Reading mutations in a nanobody designed against glutaredoxin

The target is glutaredoxin from Erysipelothrix, or possibly one domain of it: MTKIMMLTQDNCPKCMALKNYLELGLRNKYAEHIEVVKREDDPERFKSIALEHGIMATPVLIGGGEVLVDTNPSKVNAFFEKII

The starting binder is a 125-residue nanobody: QVQLVESGGGSVQAGGSLRLSCAASGSIDGLNMFGWFRQAPGKEREGVAALLRFLDITYYADSVKGRFTVSLDNAKNTVYLQMNSLKPEDTALYYCAAAESIPKRQLPPGNYKYWGQGTQVTVSA

Co-folded model of the target and the binder:
């Protein structure tokens, strides 16, 4: 099963917006494909992944050899449709 | 535009301490990496310490580990280099540098876009 990583953290309005869109807007269509990497839960892994991909903000989606940093609904849809 | 101004250099005896400051101004919201570099006469500029703003990760050259500490005060937009247990070999012109991007290696000077004019540190035996 293809996995998409979602890098996220607390006190992040855009992270909450993405979470709400995935859960409510997309009705959890891709939930089985998403591995959540939260900064507060696993800071060492979060930092390692962020360094590898040059990540300078949250949230981001990573998968299929691509990184999505602008996580608006249209781009999120295109990202998943391309990879899944 | 970004401006970086170093201060805090001077002369000190071996074993002493100095704290360098680097005040950043201008279009600084996009700066994600800060570095300290030094250049002694006849030598190439070398990375001393670096700090990744978002990830709060620091890097140090082997020659300064345990003696130097880099830090950032976001409220003042100022990067610091605390230099303890100074040695004559630390004598150099010290530069502050910054970049928007986060490369795989933080100490090569070629990865930095913005540079200060430098502050002299002289350590006497």

The site comprises target residues R39, F46, K47, A50, L51 and E52 in helices, and Q9 and G54 through T58 in loops. Initially, the binder's CDR2 loop rests F54 on target F46, I55, M56 and A57, L55 on target A50 and L51, and I57 on target K47. The backbones of binder F54 and L55 hydrogen-bond to target R39, and that of L55 also to target K47. Binder N32 (CDR1) and I102 (CDR3) lie against target M56.

Every structure and binding outcome here is a computational prediction, not a measurement. Numbering is sequential along each chain. All mutations are in the binder, and each trial is built on and compared with the best design so far.

1. What do I57L in CDR2 and P108L in CDR3 do? They are predicted to diminish binding. Binder I57 touched target K47, while P108 had no stable partner. The variant cannot be placed reliably, and the contacts do not explain why.

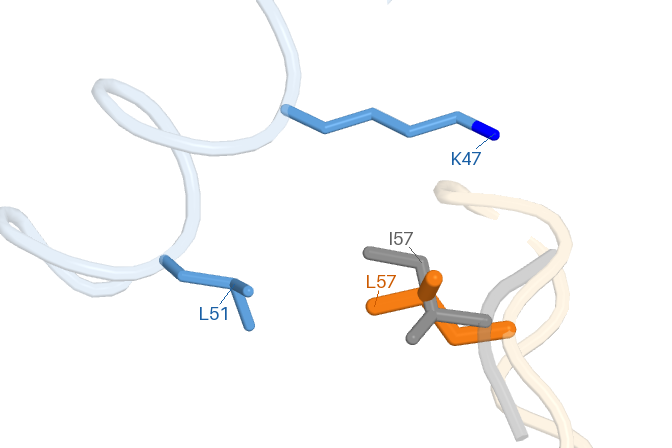
I57L near target K47 and L51, with the old side chain gray, the new one orange and target residues blue. The close-ups each come from a single predicted structure, whose polar contacts are dashed; the text follows the consensus of the predictions, so the two can differ.

2. How do L55Q and E100R fare? Predicted binding is greatly diminished, with no dependable pose. Binder E100 only grazed target M56, but L55 covered target A50 and L51, a nonpolar surface that may suit glutamine poorly.

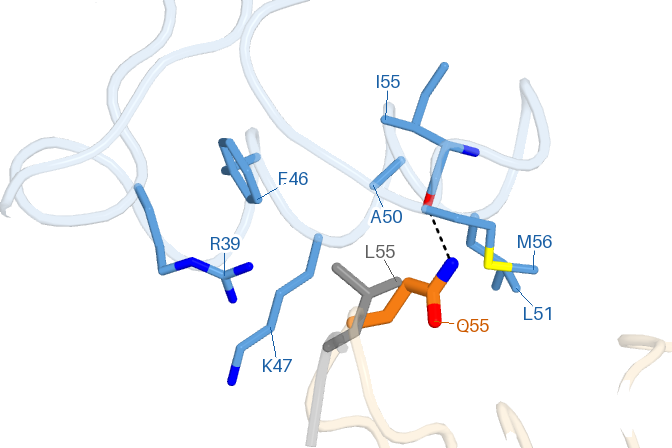
L55Q with target R39, F46, K47, A50 and L51.

3. What follows from F54L and L55K? The pair is predicted to diminish binding sharply, and docking becomes uncertain. Leucine lacks the broad ring that lay on target F46 and M56, while lysine brings positive charge near target R39 and K47. Either could be responsible.

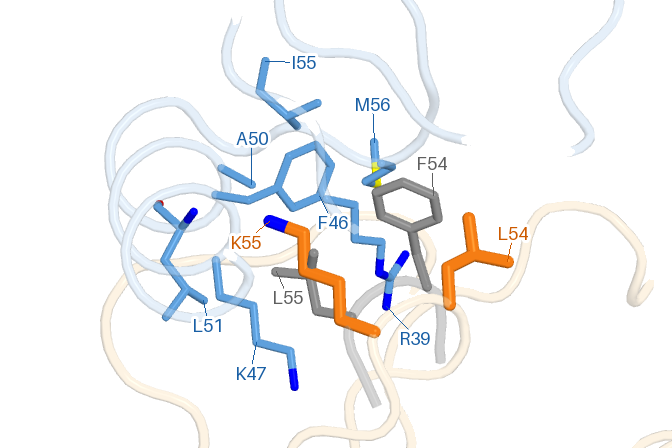
F54L and L55K on the earlier pose, near target R39, F46, K47 and L51.

4. What about F54L, L55W, D56Y and Y59M? Together they are predicted to diminish binding greatly, leaving no reliable pose. Binder D56 only brushed target R39 and K47, and Y59 target L51. Reshaping the closely packed binder positions 54 and 55 seems the likelier cause.

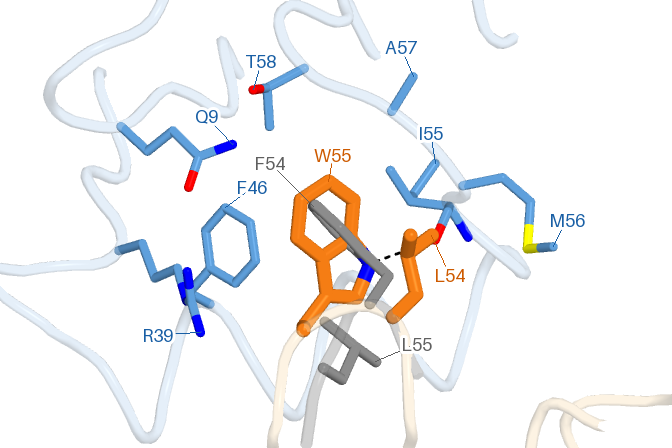
L55W and F54L with target R39, F46, I55 and M56.

5. How does the binder respond to F54M and I57T? Predicted binding is much diminished, and no convincing complex forms. Flexible methionine may not replace the flat ring against target F46, and threonine offers target K47 less nonpolar surface.

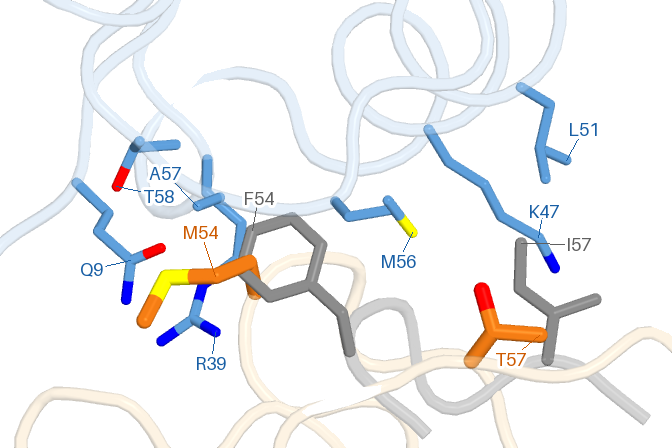
F54M and I57T with target R39, K47, M56 and A57.

6. What happens with E100R and P103S in CDR3? They are predicted to boost binding and are carried forward. Binder R100 grazes target M56 as glutamate did, S103 now brushes target L51, and binder I102 gains contact with target G54. The loop may settle more closely. This also casts suspicion on L55Q in trial 2.

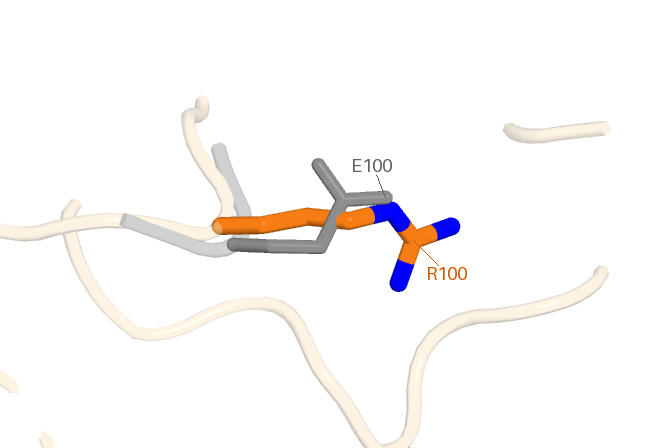
E100R, with no target residue close enough to be drawn.

7. What is the effect of I57L, S101T, G110A and N111S? The set is predicted to boost binding and is kept. Binder L57 still leans on target K47, T101 still skims target M56, and positions 110 and 111 have no stable partners. Binder L55 loses its hydrogen bond to target R39, so the contacts do not account for the gain.

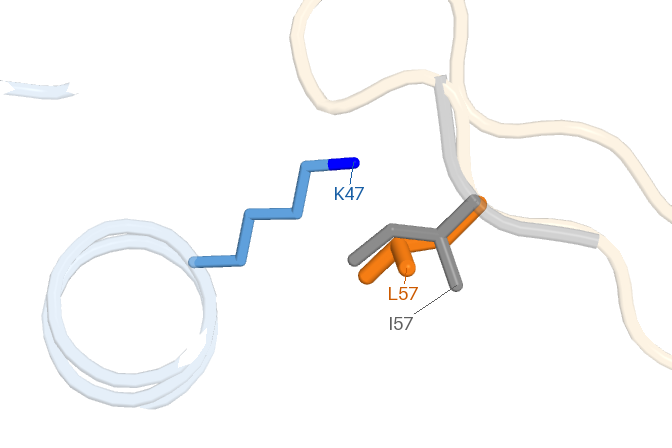
I57L beside target K47.

8. How do L57V and I102H compare? They are predicted to diminish binding. Binder V57 still meets target K47. Binder H102 retains isoleucine's contacts with target L51, G54 and M56 and hydrogen-bonds to the backbone of target I55. Binder L55 switches its hydrogen bond from target K47 to R39 and reaches target F46. The new bonds may not repay burying a polar ring or shortening residue 57.

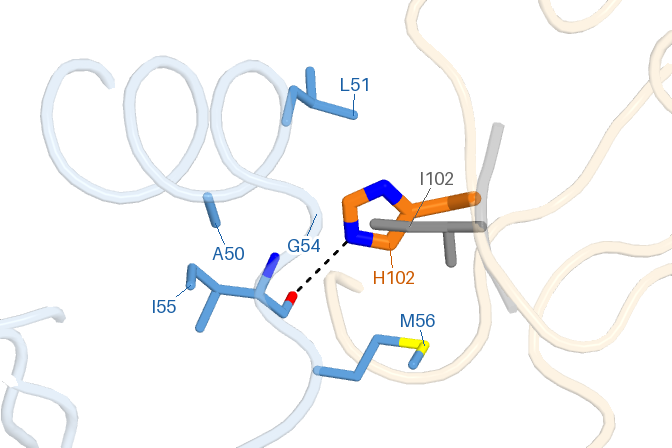
I102H with target L51, G54, I55 and M56.

9. What comes of I102F and S103E? Binding is predicted to diminish. Binder F102 touches target L51, G54 and M56 as before, while E103 loses serine's light contact with target L51. Like histidine, phenylalanine may fit this patch less well than isoleucine, though neither is tested alone.

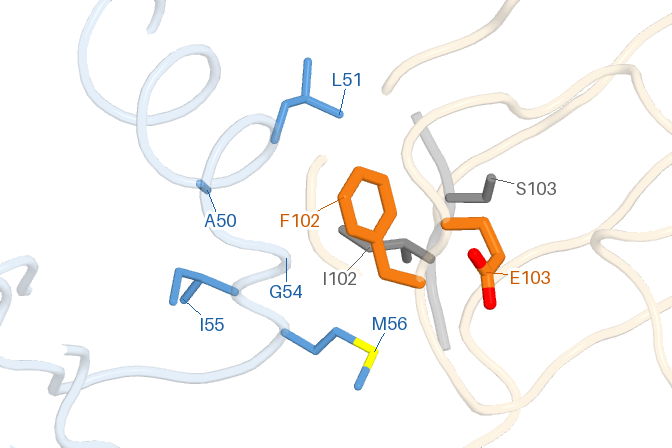
I102F and S103E with target L51, G54 and M56.

10. What do N32Y in CDR1 and L52R in CDR2 bring? The prediction is greatly diminished binding, without a trustworthy pose. Binder N32 sat against target M56, where tyrosine may be too bulky. Binder L52 only grazed target L51, but arginine adds charge beside that nonpolar residue.

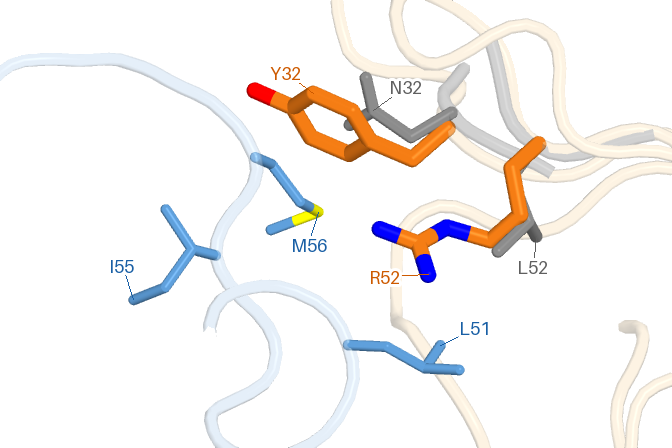
L52R and N32Y on the earlier pose, near target L51, I55 and M56.

11. What results from F54Y, D56G, Y59W and K104N? They are predicted to diminish binding severely, and the placement becomes unreliable. Binder D56, Y59 and K104 were peripheral, the last just reaching target E52. Tyrosine adds a hydroxyl to the ring at 54, which its largely nonpolar surroundings may not accommodate.

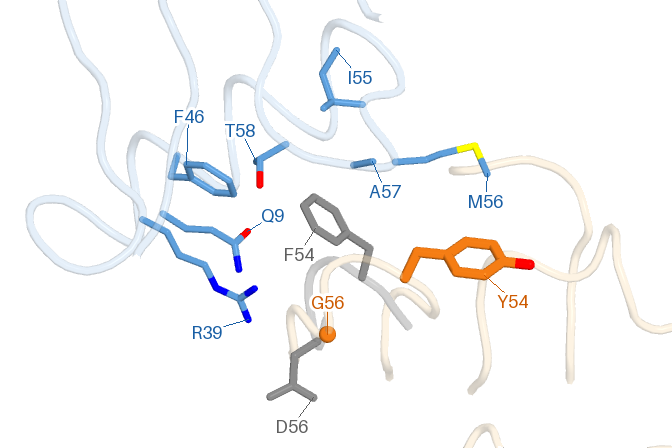
F54Y and D56G with target R39, F46, I55 and M56.

12. How does L55W do alongside L57N? Predicted binding diminishes steeply, with no clear docking. Tryptophan may overfill the space by target K47, A50 and L51, while asparagine removes a nonpolar contact with target K47.

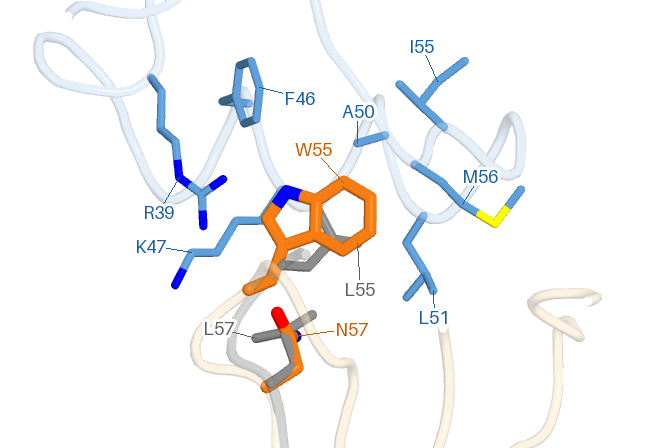
L55W and L57N on the earlier pose, near target K47, A50 and L51.

13. What if F54Y accompanies L57P? This is predicted to diminish binding greatly, and the pose is uncertain. The hydroxyl again comes near the patch around target F46, and proline may distort CDR2 where leucine met target K47.

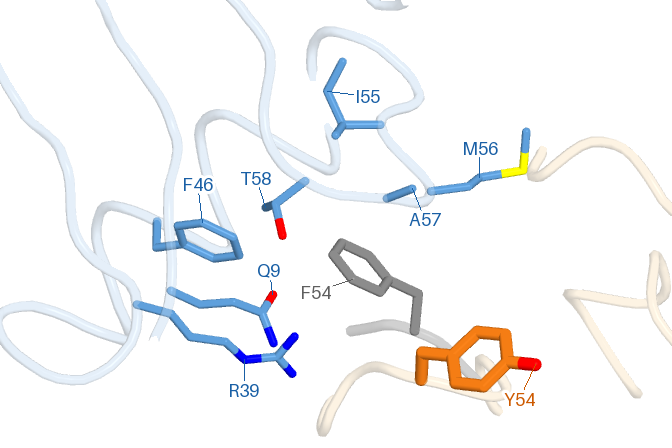
F54Y on the earlier pose, near target R39, F46, M56 and A57.

14. And N32Y with S103R? Binding is predicted to be much diminished, with no credible complex. N32Y is shared with trial 10, which supports crowding at target M56. However, arginine is also far larger than the serine that brushed target L51.

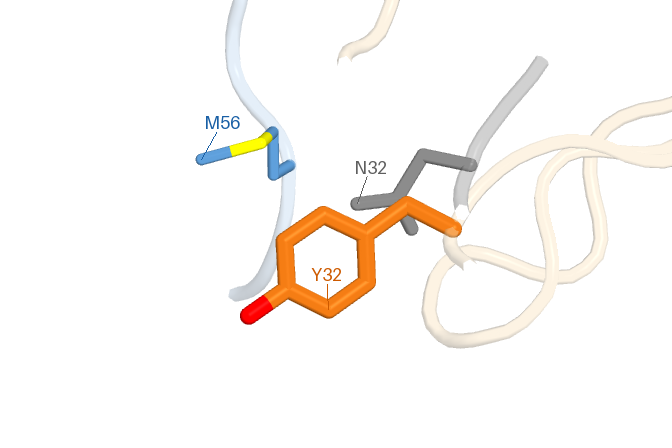
N32Y beside target M56.

15. Where do F54Y, L57R, Y59F and T101I lead? They are predicted to diminish binding heavily, leaving the pose unresolved. Binder Y59 and T101 made only glancing contacts. The likelier causes are the recurring hydroxyl at 54 and repulsion between binder R57 and target K47.

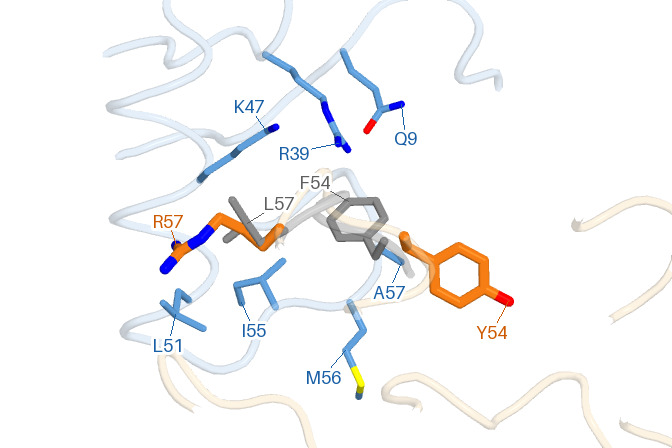
F54Y and L57R on the earlier pose, near target R39, K47 and M56.

16. What changes with G30S in CDR1 and P108L? They are predicted to boost binding and join the best design so far. Neither position steadily touches the target before or after, but binder K104 now rests on target L51, suggesting an indirect shift in CDR3. Both mutations from trial 1 are now present, so their effect seems to depend on the surrounding sequence.

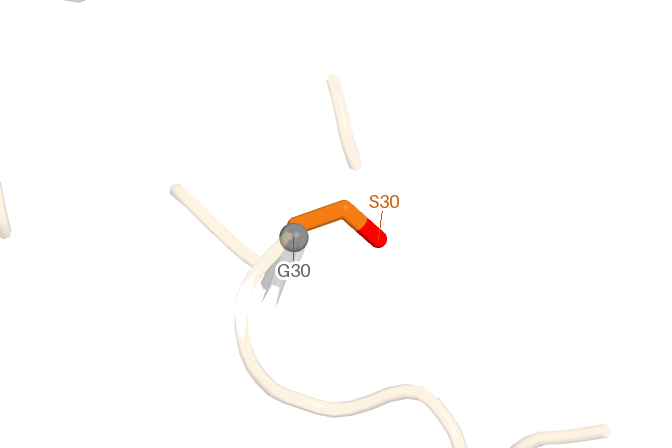
G30S, with no target residue near enough to be drawn.

17. How do L55F and L57K perform? Predicted binding is strongly diminished, and no dependable placement emerges. Phenylalanine may fit target A50 and L51 less well than leucine, and the new lysine could repel target K47.

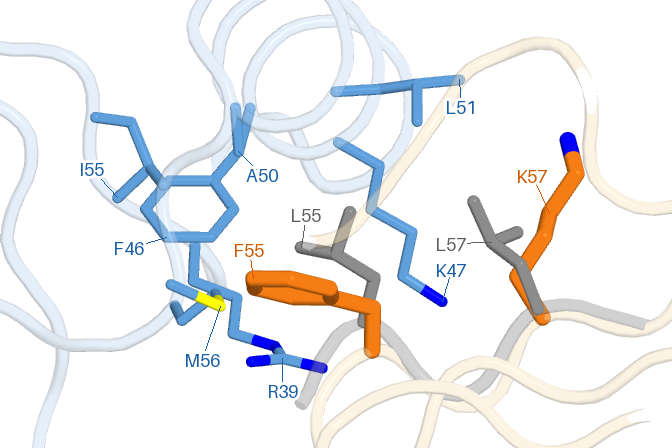
L55F and L57K on the earlier pose, near target K47, A50 and L51.

18. What do F54L, L55W, R100L and S103R produce? They are predicted to diminish binding greatly, again without a reliable pose. Binder R100 and S103 only skimmed target M56 and L51, respectively. The other mutations repeat those in trial 4, pointing again to a disturbed fit around target F46 and A50.

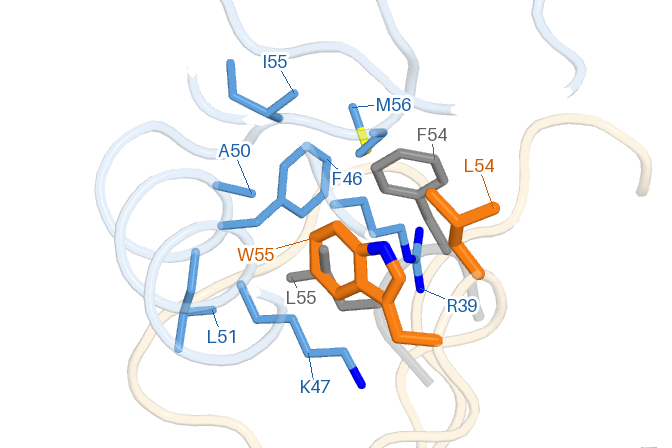
L55W and F54L on the earlier pose, near target F46, A50, L51 and M56.

19. What is the result of D29S, R53K, L57E and L108S? The combination is predicted to diminish binding. Binder positions 29, 53 and 108 still lack stable partners. Binder E57 keeps its contact with target K47 and adds a salt bridge, while binder L55 loses its hydrogen bond to that lysine and reaches target F46. An exposed salt bridge may gain little because water competes for both charges, though the other mutations could also matter.

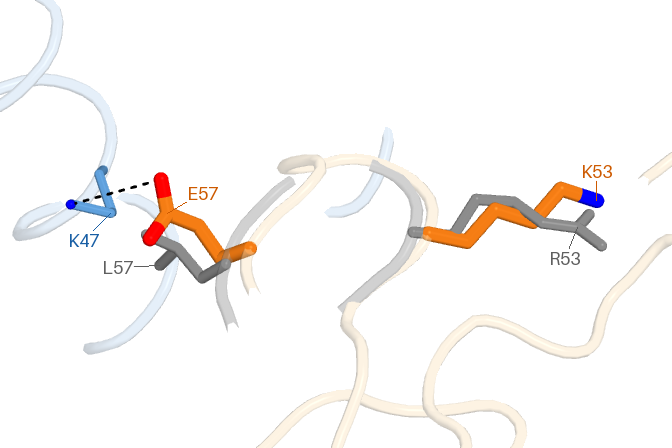
L57E and R53K with target K47.

The best design overall comes from trial 16 and carries G30S, I57L, E100R, S101T, P103S, P108L, G110A and N111S. It has a confident modelled interface and is predicted to bind far better than the start: QVQLVESGGGSVQAGGSLRLSCAASGSIDSLNMFGWFRQAPGKEREGVAALLRFLDLTYYADSVKGRFTVSLDNAKNTVYLQMNSLKPEDTALYYCAAARTISKRQLLPASYKYWGQGTQVTVSA

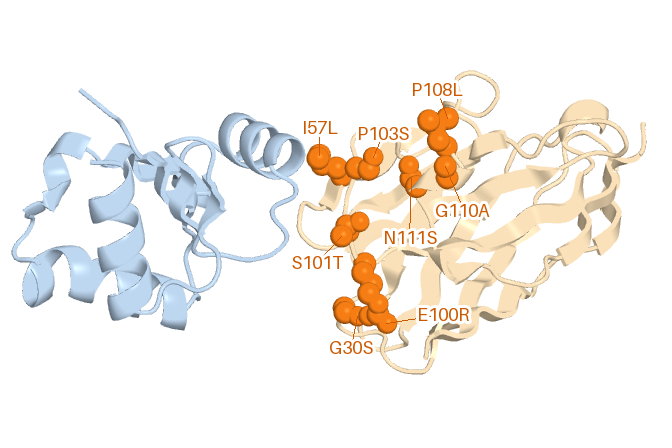
The final complex, with the target pale blue, the binder pale orange and side chains that differ from the start as orange spheres.

For this target, the predictions favor a closely fitted, mostly nonpolar core. Binder position 54 favors phenylalanine against target F46, I55, M56 and A57, and position 55 favors leucine against target K47, A50 and L51. Their backbones hydrogen-bond to target R39 and K47, respectively. Every variant altering either position loses its reliable pose, although each also carries other mutations.

Around that core, the predictions favor binder leucine 57 against target K47, isoleucine 102 on target L51, G54 and M56, and compact asparagine 32 beside target M56. Binder K104 completes the final interface, lying against target L51 and E52 and forming a salt bridge with the latter.

The predictions argue against polar or bulkier residues at binder position 55, tyrosine or nonaromatic residues at 54, rings at 32 and 102, and positive charge facing target K47. An added hydrogen bond or salt bridge does not guarantee a predicted gain. The gains come from keeping the core while making changes around it, mostly in CDR3.